# Tuning a minibinder against a bacterial DUF2218 protein

The target is a bacterial DUF2218 domain-containing protein.

Target sequence: MTRSPRLRDDQVMERIVRPAVDRILRDGELDRLDIIEGRSRNLIDVRITVGDEVLTLPVTVPRADDDEAITEMAEHFFDMLQDEVAESSFAWGELRGQSP

Starting binder: SLEVLYQFFDYLRHNIDRELAYRFLEAYDEAEDAEDFVRKMKEELGDDAEEVEDHIERFIEEMA

A model of the two together, with the target as the first chain:
């Protein structure tokens, strides 16, 4: 057993998931945000509920002390969410998250 | 690196199919080393492996 733990779920939420969600979804759109464990040891799903649509995106959870990997995962999560939202019925064709 | 991993995930998701892309991520997380991962992925991809070989090779380099 390693003593170098993966990033905790609350830190995954704060450092990877919420930054993207806050930039891409508008006020009132987010109904539910869940981290789903059990896909594999370090692979989780993030489930994002917007009205009657559910978006599911993977996160490969980095080690808690690997800030570079955390930043990289946050960037990829943002890109994936942006794509999924642009294909959704509630935001069809919109490119969101381009705020400086 | 996660950059190469998710570039390939994105490629698979858009060009082949979403389920295979998820199995790719699972295989990466479970593999013992890069060689074990590549063997698993080539077997899963079958004929499609030839199409993505350059991406697999780049991924191996980044994992090593």
């Amino acid at each position: 057993m390693t003593r170098s733990p993966r990033l905790r779920d609350d830190q995954v939420m704060e450092r990877i998931v919420r930054p993207a969600v806050d930039r891409i979804l508008r006020d009132g759109e987010l109904d539910r945000l869940d981290i789903i464990e059990g896909r594999s040891r370090n692979l989780i799903d993030v489930r994002i509920t917007v009205g009657d649509e559910v978006l599911t995106l993977p996160v490969t959870v980095p080690r808690a002390d690997d800030d570079e990997a955390i930043t990289e995962m946050a960037e990829h999560f943002f890109d994936m969410l942006q794509d999924e939202v642009a294909e959704s019925s509630f935001a069809w064709g919109e490119l969101r998250g381009q705020s400086p | 690196s996660l950059e190469v991993l998710y570039q390939f995930f994105d490629y698979l998701r858009h060009n082949i199919d979403r389920e295979l892309a998820y199995r790719f991520l699972e295989a990466y997380d479970e593999a013992e080393d890069a060689e074990d991962f590549v063997r698993k992925m080539k077997e899963e991809l079958g004929d499609d492996a030839e199409e993505v070989e350059d991406h697999i090779e780049r991924f191996i380099e980044e994992m090593a």

All structures and outcomes here come from computer predictions, and none is measured in an experiment.

## 1. What do Leu5Glu and Phe9Val do to the binder?

They are predicted to weaken binding sharply, so the starting design remains the template for further mutations. In the binder's first helix, Phe9 rests against target Pro58 and Met80, while Leu5 grazes target Thr60. The variant cannot be placed reliably, perhaps because valine underfills a hydrophobic patch or glutamate brings a charge too near it.

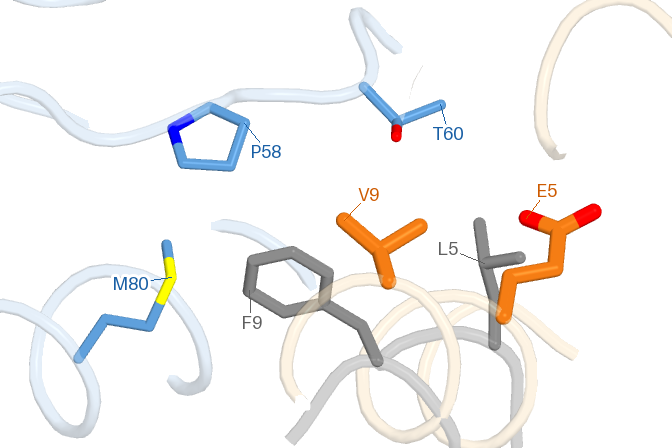
Phe9Val and Leu5Glu, with old side chains in gray, new ones in orange, and target Pro58, Thr60 and Met80 in blue. Throughout, dashed lines are the polar contacts of just the one model drawn; the text counts only contacts that most of the models share.

## 2. How do Leu2Ile and Glu3Asn fare?

This variant is a better predicted binder and becomes the template. At the start of helix 1, Ile2 keeps leucine's contacts with target Thr60, Ala69 and Met73 and adds packing against Glu72. Binder Glu3 leans on target His76, whereas Asn3 hydrogen-bonds to both His76 and Glu72. Removing a negative charge near that target glutamate may also help.

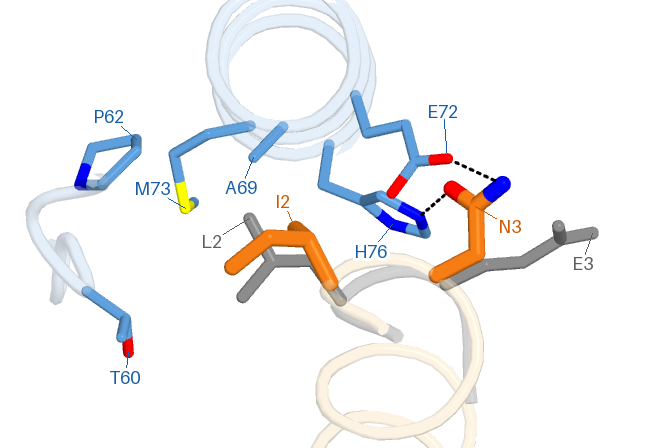
Leu2Ile and Glu3Asn beside target Thr60, Ala69, Glu72, Met73 and His76.

## 3. What happens with Phe9Tyr, Ala27Ile and Ala34Val?

Together they are predicted to stabilize the complex, and all three carry forward. Tyr9 preserves the aromatic contact with target Pro58 and Met80, while binder positions 27 and 34 make no lasting target contact. Elsewhere, binder Tyr22 trades a hydrogen bond to the backbone of target Thr56 for one to Asp45, and packs against Asp45 and Leu43. No single mutation can take the credit.

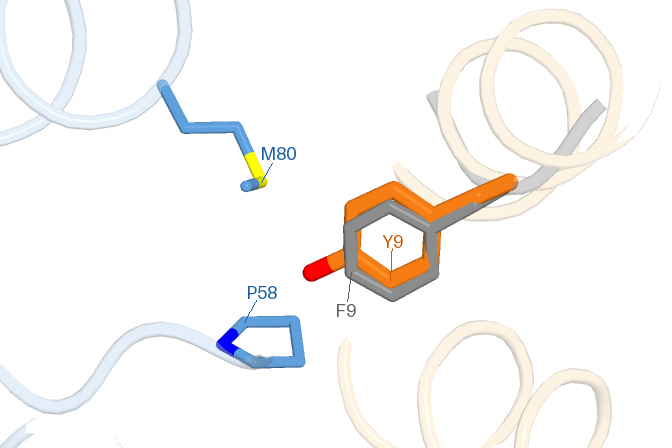
Phe9Tyr with target Pro58 and Met80.

## 4. What about Glu26Arg and Asp29Glu?

The variant is predicted to bind more weakly and is set aside. In helix 2, Glu26 forms a salt bridge with target Arg39, which Arg26 turns into a meeting of positive charges. Binder Asp29 hydrogen-bonds to the target's Ser40, Arg41 and Asn42 loop, but Glu29 only brushes it. The extra methylene may carry the carboxylate past its partners.

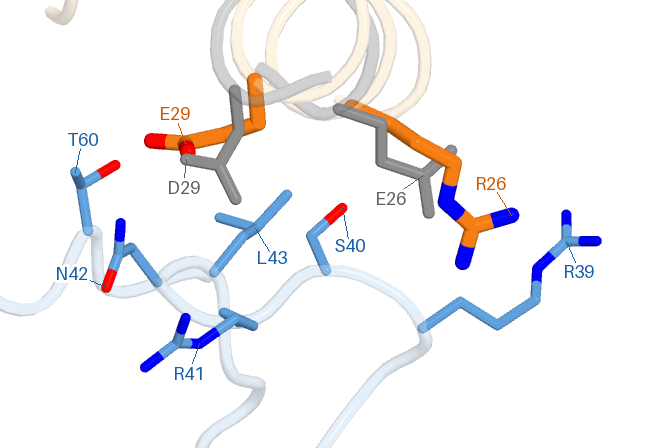
Glu26Arg and Asp29Glu along target residues Arg39 to Leu43.

## 5. Where do Tyr22His, Leu25Met and Glu26Asp lead?

They give a far poorer predicted binder, and the template stands. His22 keeps target Pro58 but loses tyrosine's contacts with Leu43 and Asp45. Met25 packs much as leucine does, and Asp26 still pairs with target Arg39. Binder Ile2 also loses its hold on target Thr60 and Glu72, suggesting that these helix 2 changes disturb how helix 1 sits.

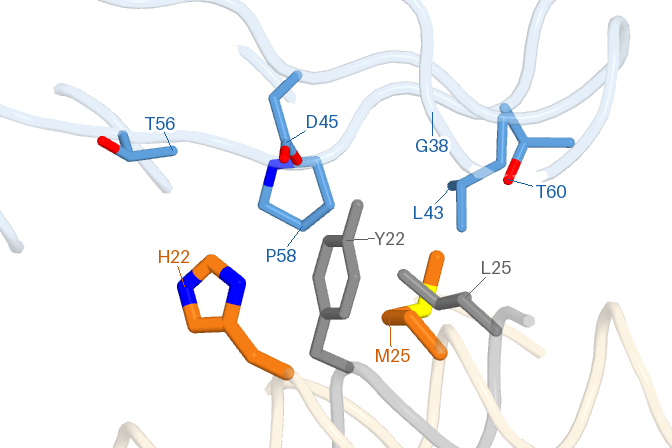
Tyr22His and Leu25Met near target Leu43, Asp45 and Pro58.

## 6. What comes of Tyr9Leu and Asp29Gln?

The pair is predicted to destabilize the complex greatly and is dropped. No dependable binding arrangement emerges, so the explanation rests on the old contacts. Leucine removes the ring lying against target Pro58 and Met80, while the longer, neutral glutamine may not reproduce aspartate's hydrogen bonds to the target's Ser40 to Asn42 loop.

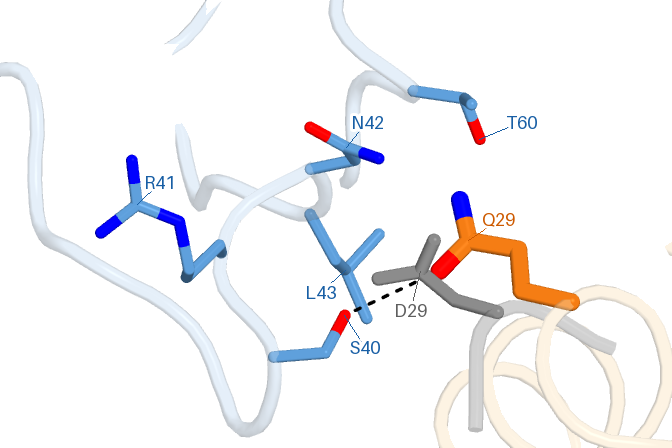
Asp29Gln with target Ser40, Arg41 and Asn42.

## 7. How do Asn3Ser and Leu5Phe affect binding?

They are predicted to weaken it, so neither is kept. Ser3 loses asparagine's hydrogen bonds to target Glu72 and His76, and Phe5, though larger than leucine, makes less contact with target Thr60. Binder Ile2 loses contacts too. New interactions of binder Glu19 and Tyr22 with target Arg39 apparently fail to compensate.

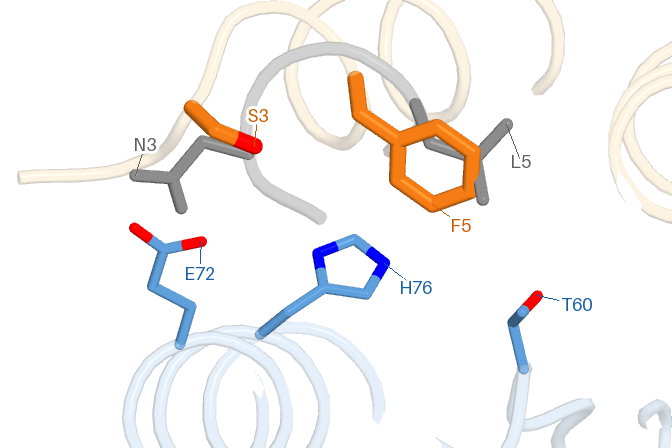
Asn3Ser and Leu5Phe beside target Thr60, Glu72 and His76.

## 8. What do Arg13Tyr and Tyr22Trp bring?

Predicted binding is about the same, and the template stays. Trp22 spreads across target Arg39, Asp45, Thr56, Leu57 and Pro58. Meanwhile, Tyr13 replaces salt bridges to target Glu84 and Glu87 with a hydrogen bond to Glu84, and binder Arg18 loses its own bridge to that residue. Gains and losses may cancel, or each may matter little.

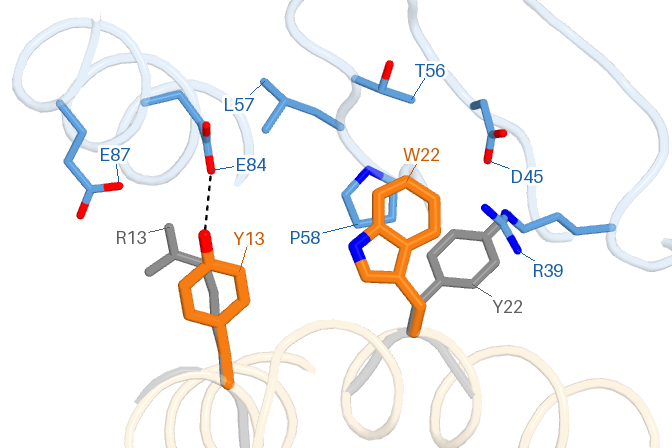
Tyr22Trp and Arg13Tyr with target Arg39, Asp45, Pro58, Glu84 and Glu87.

## 9. And if Tyr22Trp comes with Asn3His?

The predicted affinity hardly moves, so the template is retained. His3 keeps hydrogen bonds to target His76 and, through its own backbone, to Glu72. Trp22 again covers the target strand from Thr56 to Pro58, without tyrosine's hydrogen bond to Asp45. In neither pairing does the larger ring bring a net gain.

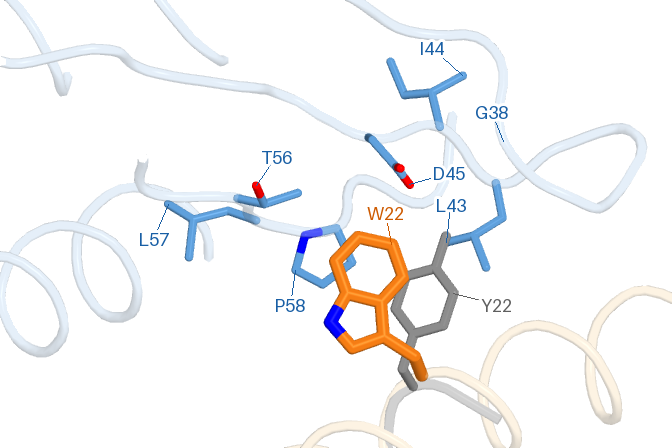
Tyr22Trp among target Leu43, Asp45, Thr56, Leu57 and Pro58.

## 10. How does a variant with Tyr22Leu and Ala64Gln compare?

It is predicted to bind more tightly and takes over as the template. Leu22 nestles against target Arg39 and Pro58, giving up tyrosine's contacts with Leu43 and Asp45, so the hydrogen bond to Asp45 appears dispensable. The binder's last residue has no steady partner on the target before or after. A compact hydrophobic side chain may suit position 22, though its effect is not isolated.

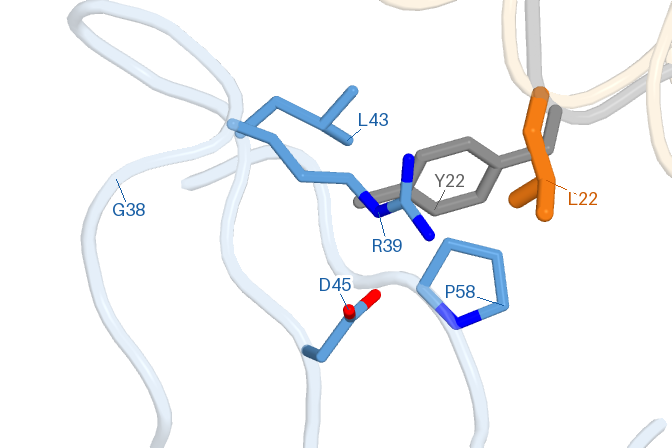
Tyr22Leu near target Arg39, Leu43, Asp45 and Pro58.

## 11. What follows from Ser1His and Tyr6Thr?

Binding is predicted to weaken drastically, and both are discarded. Binder Ser1 only skims target Glu72, but Tyr6 lies against target Thr60, Met73, His76 and Met80 and hydrogen-bonds to Thr60's side chain and backbone. The variant has no trustworthy placement, plausibly because threonine is too short to span that site.

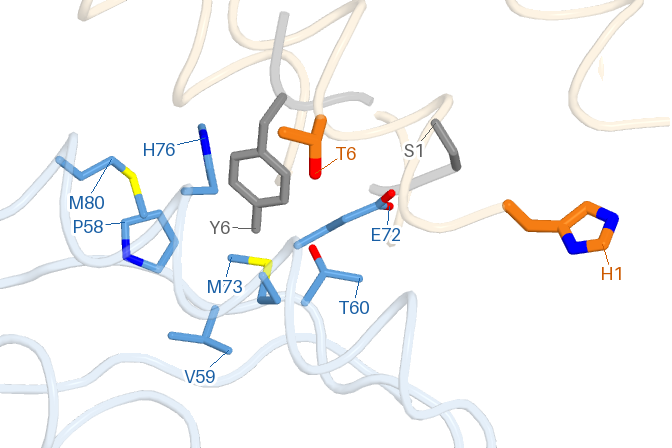
Tyr6Thr and Ser1His with target Thr60, Glu72, Met73, His76 and Met80.

## 12. What is the effect of Tyr6Glu and Arg18Ser?

This variant is a much poorer predicted binder and is not adopted. Of tyrosine's target partners, Glu6 retains only His76, and a carboxylate is probably a poor match for the two methionines. In helix 2, Ser18 loses arginine's salt bridge to target Glu84 and its hydrogen bond to the Thr56 backbone. Either mutation could contribute.

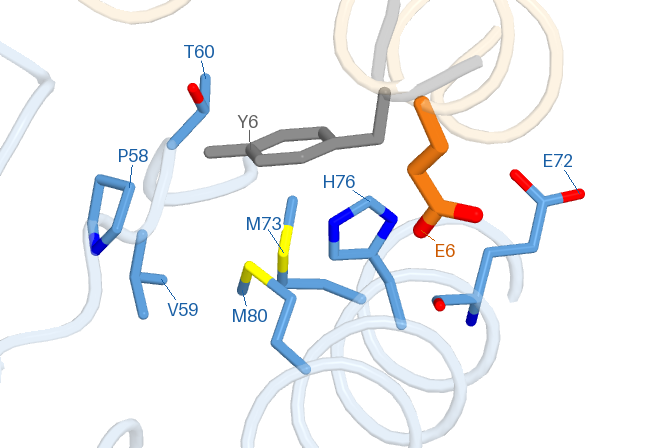
Tyr6Glu beside target Thr60, Met73, His76 and Met80.

## 13. Do Val4Ala and Asp10Lys make a difference?

They leave predicted binding essentially unchanged, and the template holds. Binder position 4 makes no regular target contact either way. Asp10 just grazes target His76, whereas Lys10 forms a salt bridge with target Asp79. Such pairs often add little when water competes for both charges, which may be the case here.

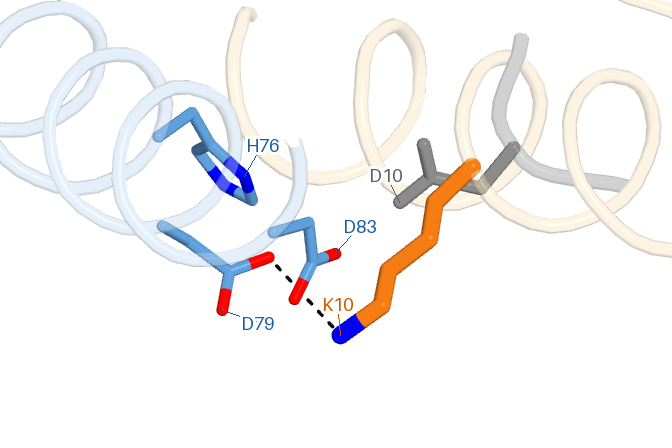
Asp10Lys near target His76, Asp79 and Asp83.

## 14. How does the complex respond to Asn3Ala and Tyr28Phe?

Its predicted stability stays level, so neither mutation carries forward. Ala3 loses asparagine's packing against target Glu72 but still hydrogen-bonds to it through the binder backbone. Position 28 has no stable target contact with either ring. The backbone at position 3 may therefore matter more than the side chain.

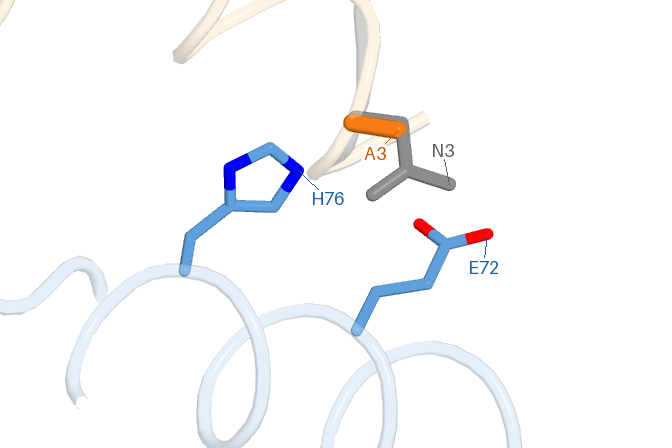
Asn3Ala with target Glu72 and His76.

## 15. What do Ser1Gln, Arg18Lys and Leu22Val change?

The variant is predicted to bind about as well as the template, which stays in place. Lys18 reproduces arginine's interactions with target Thr56 and Glu84, consistent with either long, positive side chain serving there. The shorter Val22 keeps target Arg39 but loses Pro58, and Gln1, like serine, scarcely meets target Glu72.

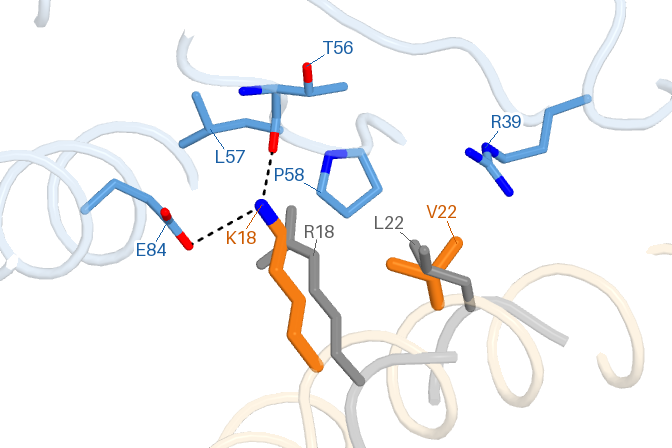
Leu22Val and Arg18Lys beside target Arg39, Thr56, Pro58 and Glu84.

## 16. What if Tyr9Leu is paired with Asp29Arg?

The combination is predicted to destabilize the complex severely and is rejected. Its position on the target is uncertain. Leu9 lacks the ring that meets target Pro58, and Arg29 would put a bulky positive group where aspartate bonds to a target loop containing Arg39 and Arg41. Since variant 6 also carries Tyr9Leu, the two positions' contributions remain entangled.

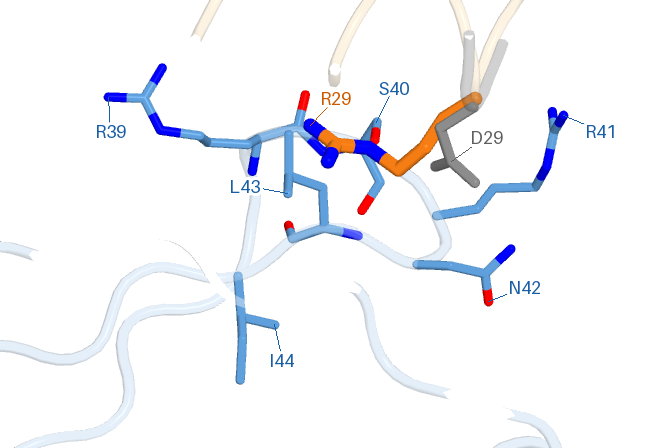
Asp29Arg, laid onto the template's pose, with target residues Arg39 to Ile44.

## 17. How do Arg13Lys and Ile56Leu turn out?

They are predicted to strengthen binding, and both join the template. Lys13, like the arginine in the preceding template, makes only glancing contact with target Glu84. Position 56, in the binder's fourth helix, has no persistent target contact. The contacts do not explain this gain.

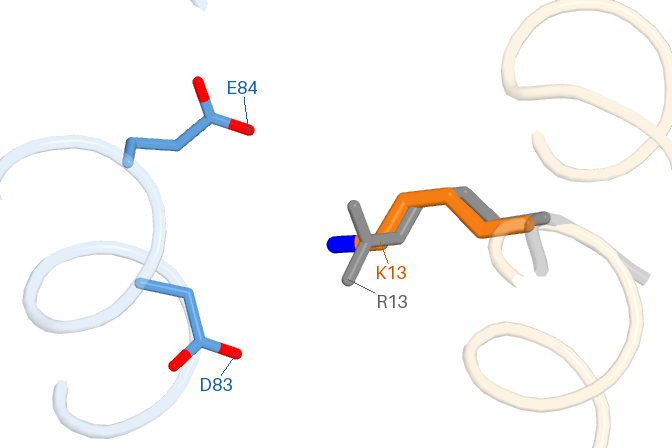
Arg13Lys near target Asp83 and Glu84.

## 18. What results from Ile2Thr and Asn3His?

The variant is predicted to bind more weakly, so the template is kept. Thr2 retains target Glu72 and Met73 but loses Thr60 and Ala69, and His3 loses the hydrogen bonds to Glu72. Because His3 is tolerated alongside Ile2 in variant 9, the smaller, more polar threonine is the likelier cause, although the backgrounds differ.

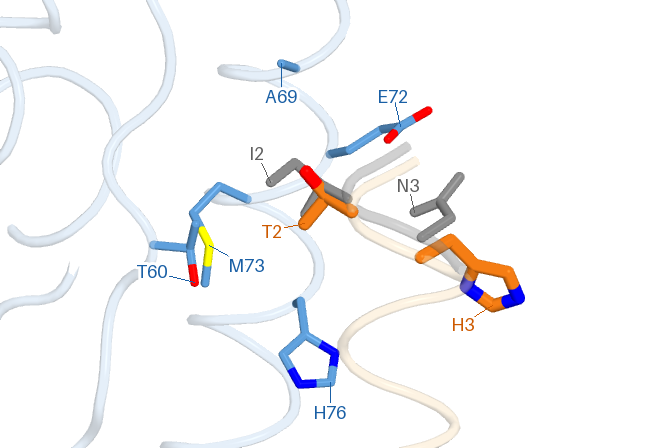
Ile2Thr and Asn3His with target Thr60, Ala69, Glu72, Met73 and His76.

## The final design

Variant 17 is the best overall and a far better predicted binder than the starting design. It carries Leu2Ile, Glu3Asn, Phe9Tyr, Arg13Lys, Tyr22Leu, Ala27Ile, Ala34Val, Ile56Leu and Ala64Gln.

Final sequence: SINVLYQFYDYLKHNIDRELALRFLEIYDEAEDVEDFVRKMKEELGDDAEEVEDHLERFIEEMQ

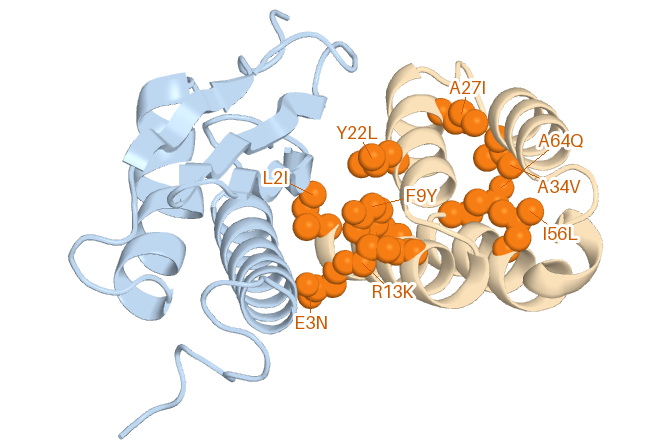
The final complex, with the target pale blue, the binder pale orange and side chains that differ from the start as orange spheres.

## What does this target want from a binder?

Mutations come in groups throughout, so these preferences are inferences. On helix 1, the predictions favor a hydrophobic residue such as Ile2 against target Ala69 and Met73, a position 3 backbone that bonds to target Glu72, Tyr6 spanning target Thr60, Met73, His76 and Met80, and an aromatic ring at position 9 over target Pro58.

On helix 2, they favor arginine or lysine at 18 near target Thr56, leucines at 22 and 25 around target Pro58, Glu26 opposite target Arg39, and the short, acidic Asp29 at the target's Ser40 to Asn42 loop. Position 22 accepts hydrophobic side chains of several sizes.

The predictions argue against removing the rings at 6 and 9, making position 2 small and polar, putting a positive charge at 26, lengthening Asp29, or combining His22, Met25 and Asp26. An added salt bridge or a larger ring does not necessarily improve predicted binding.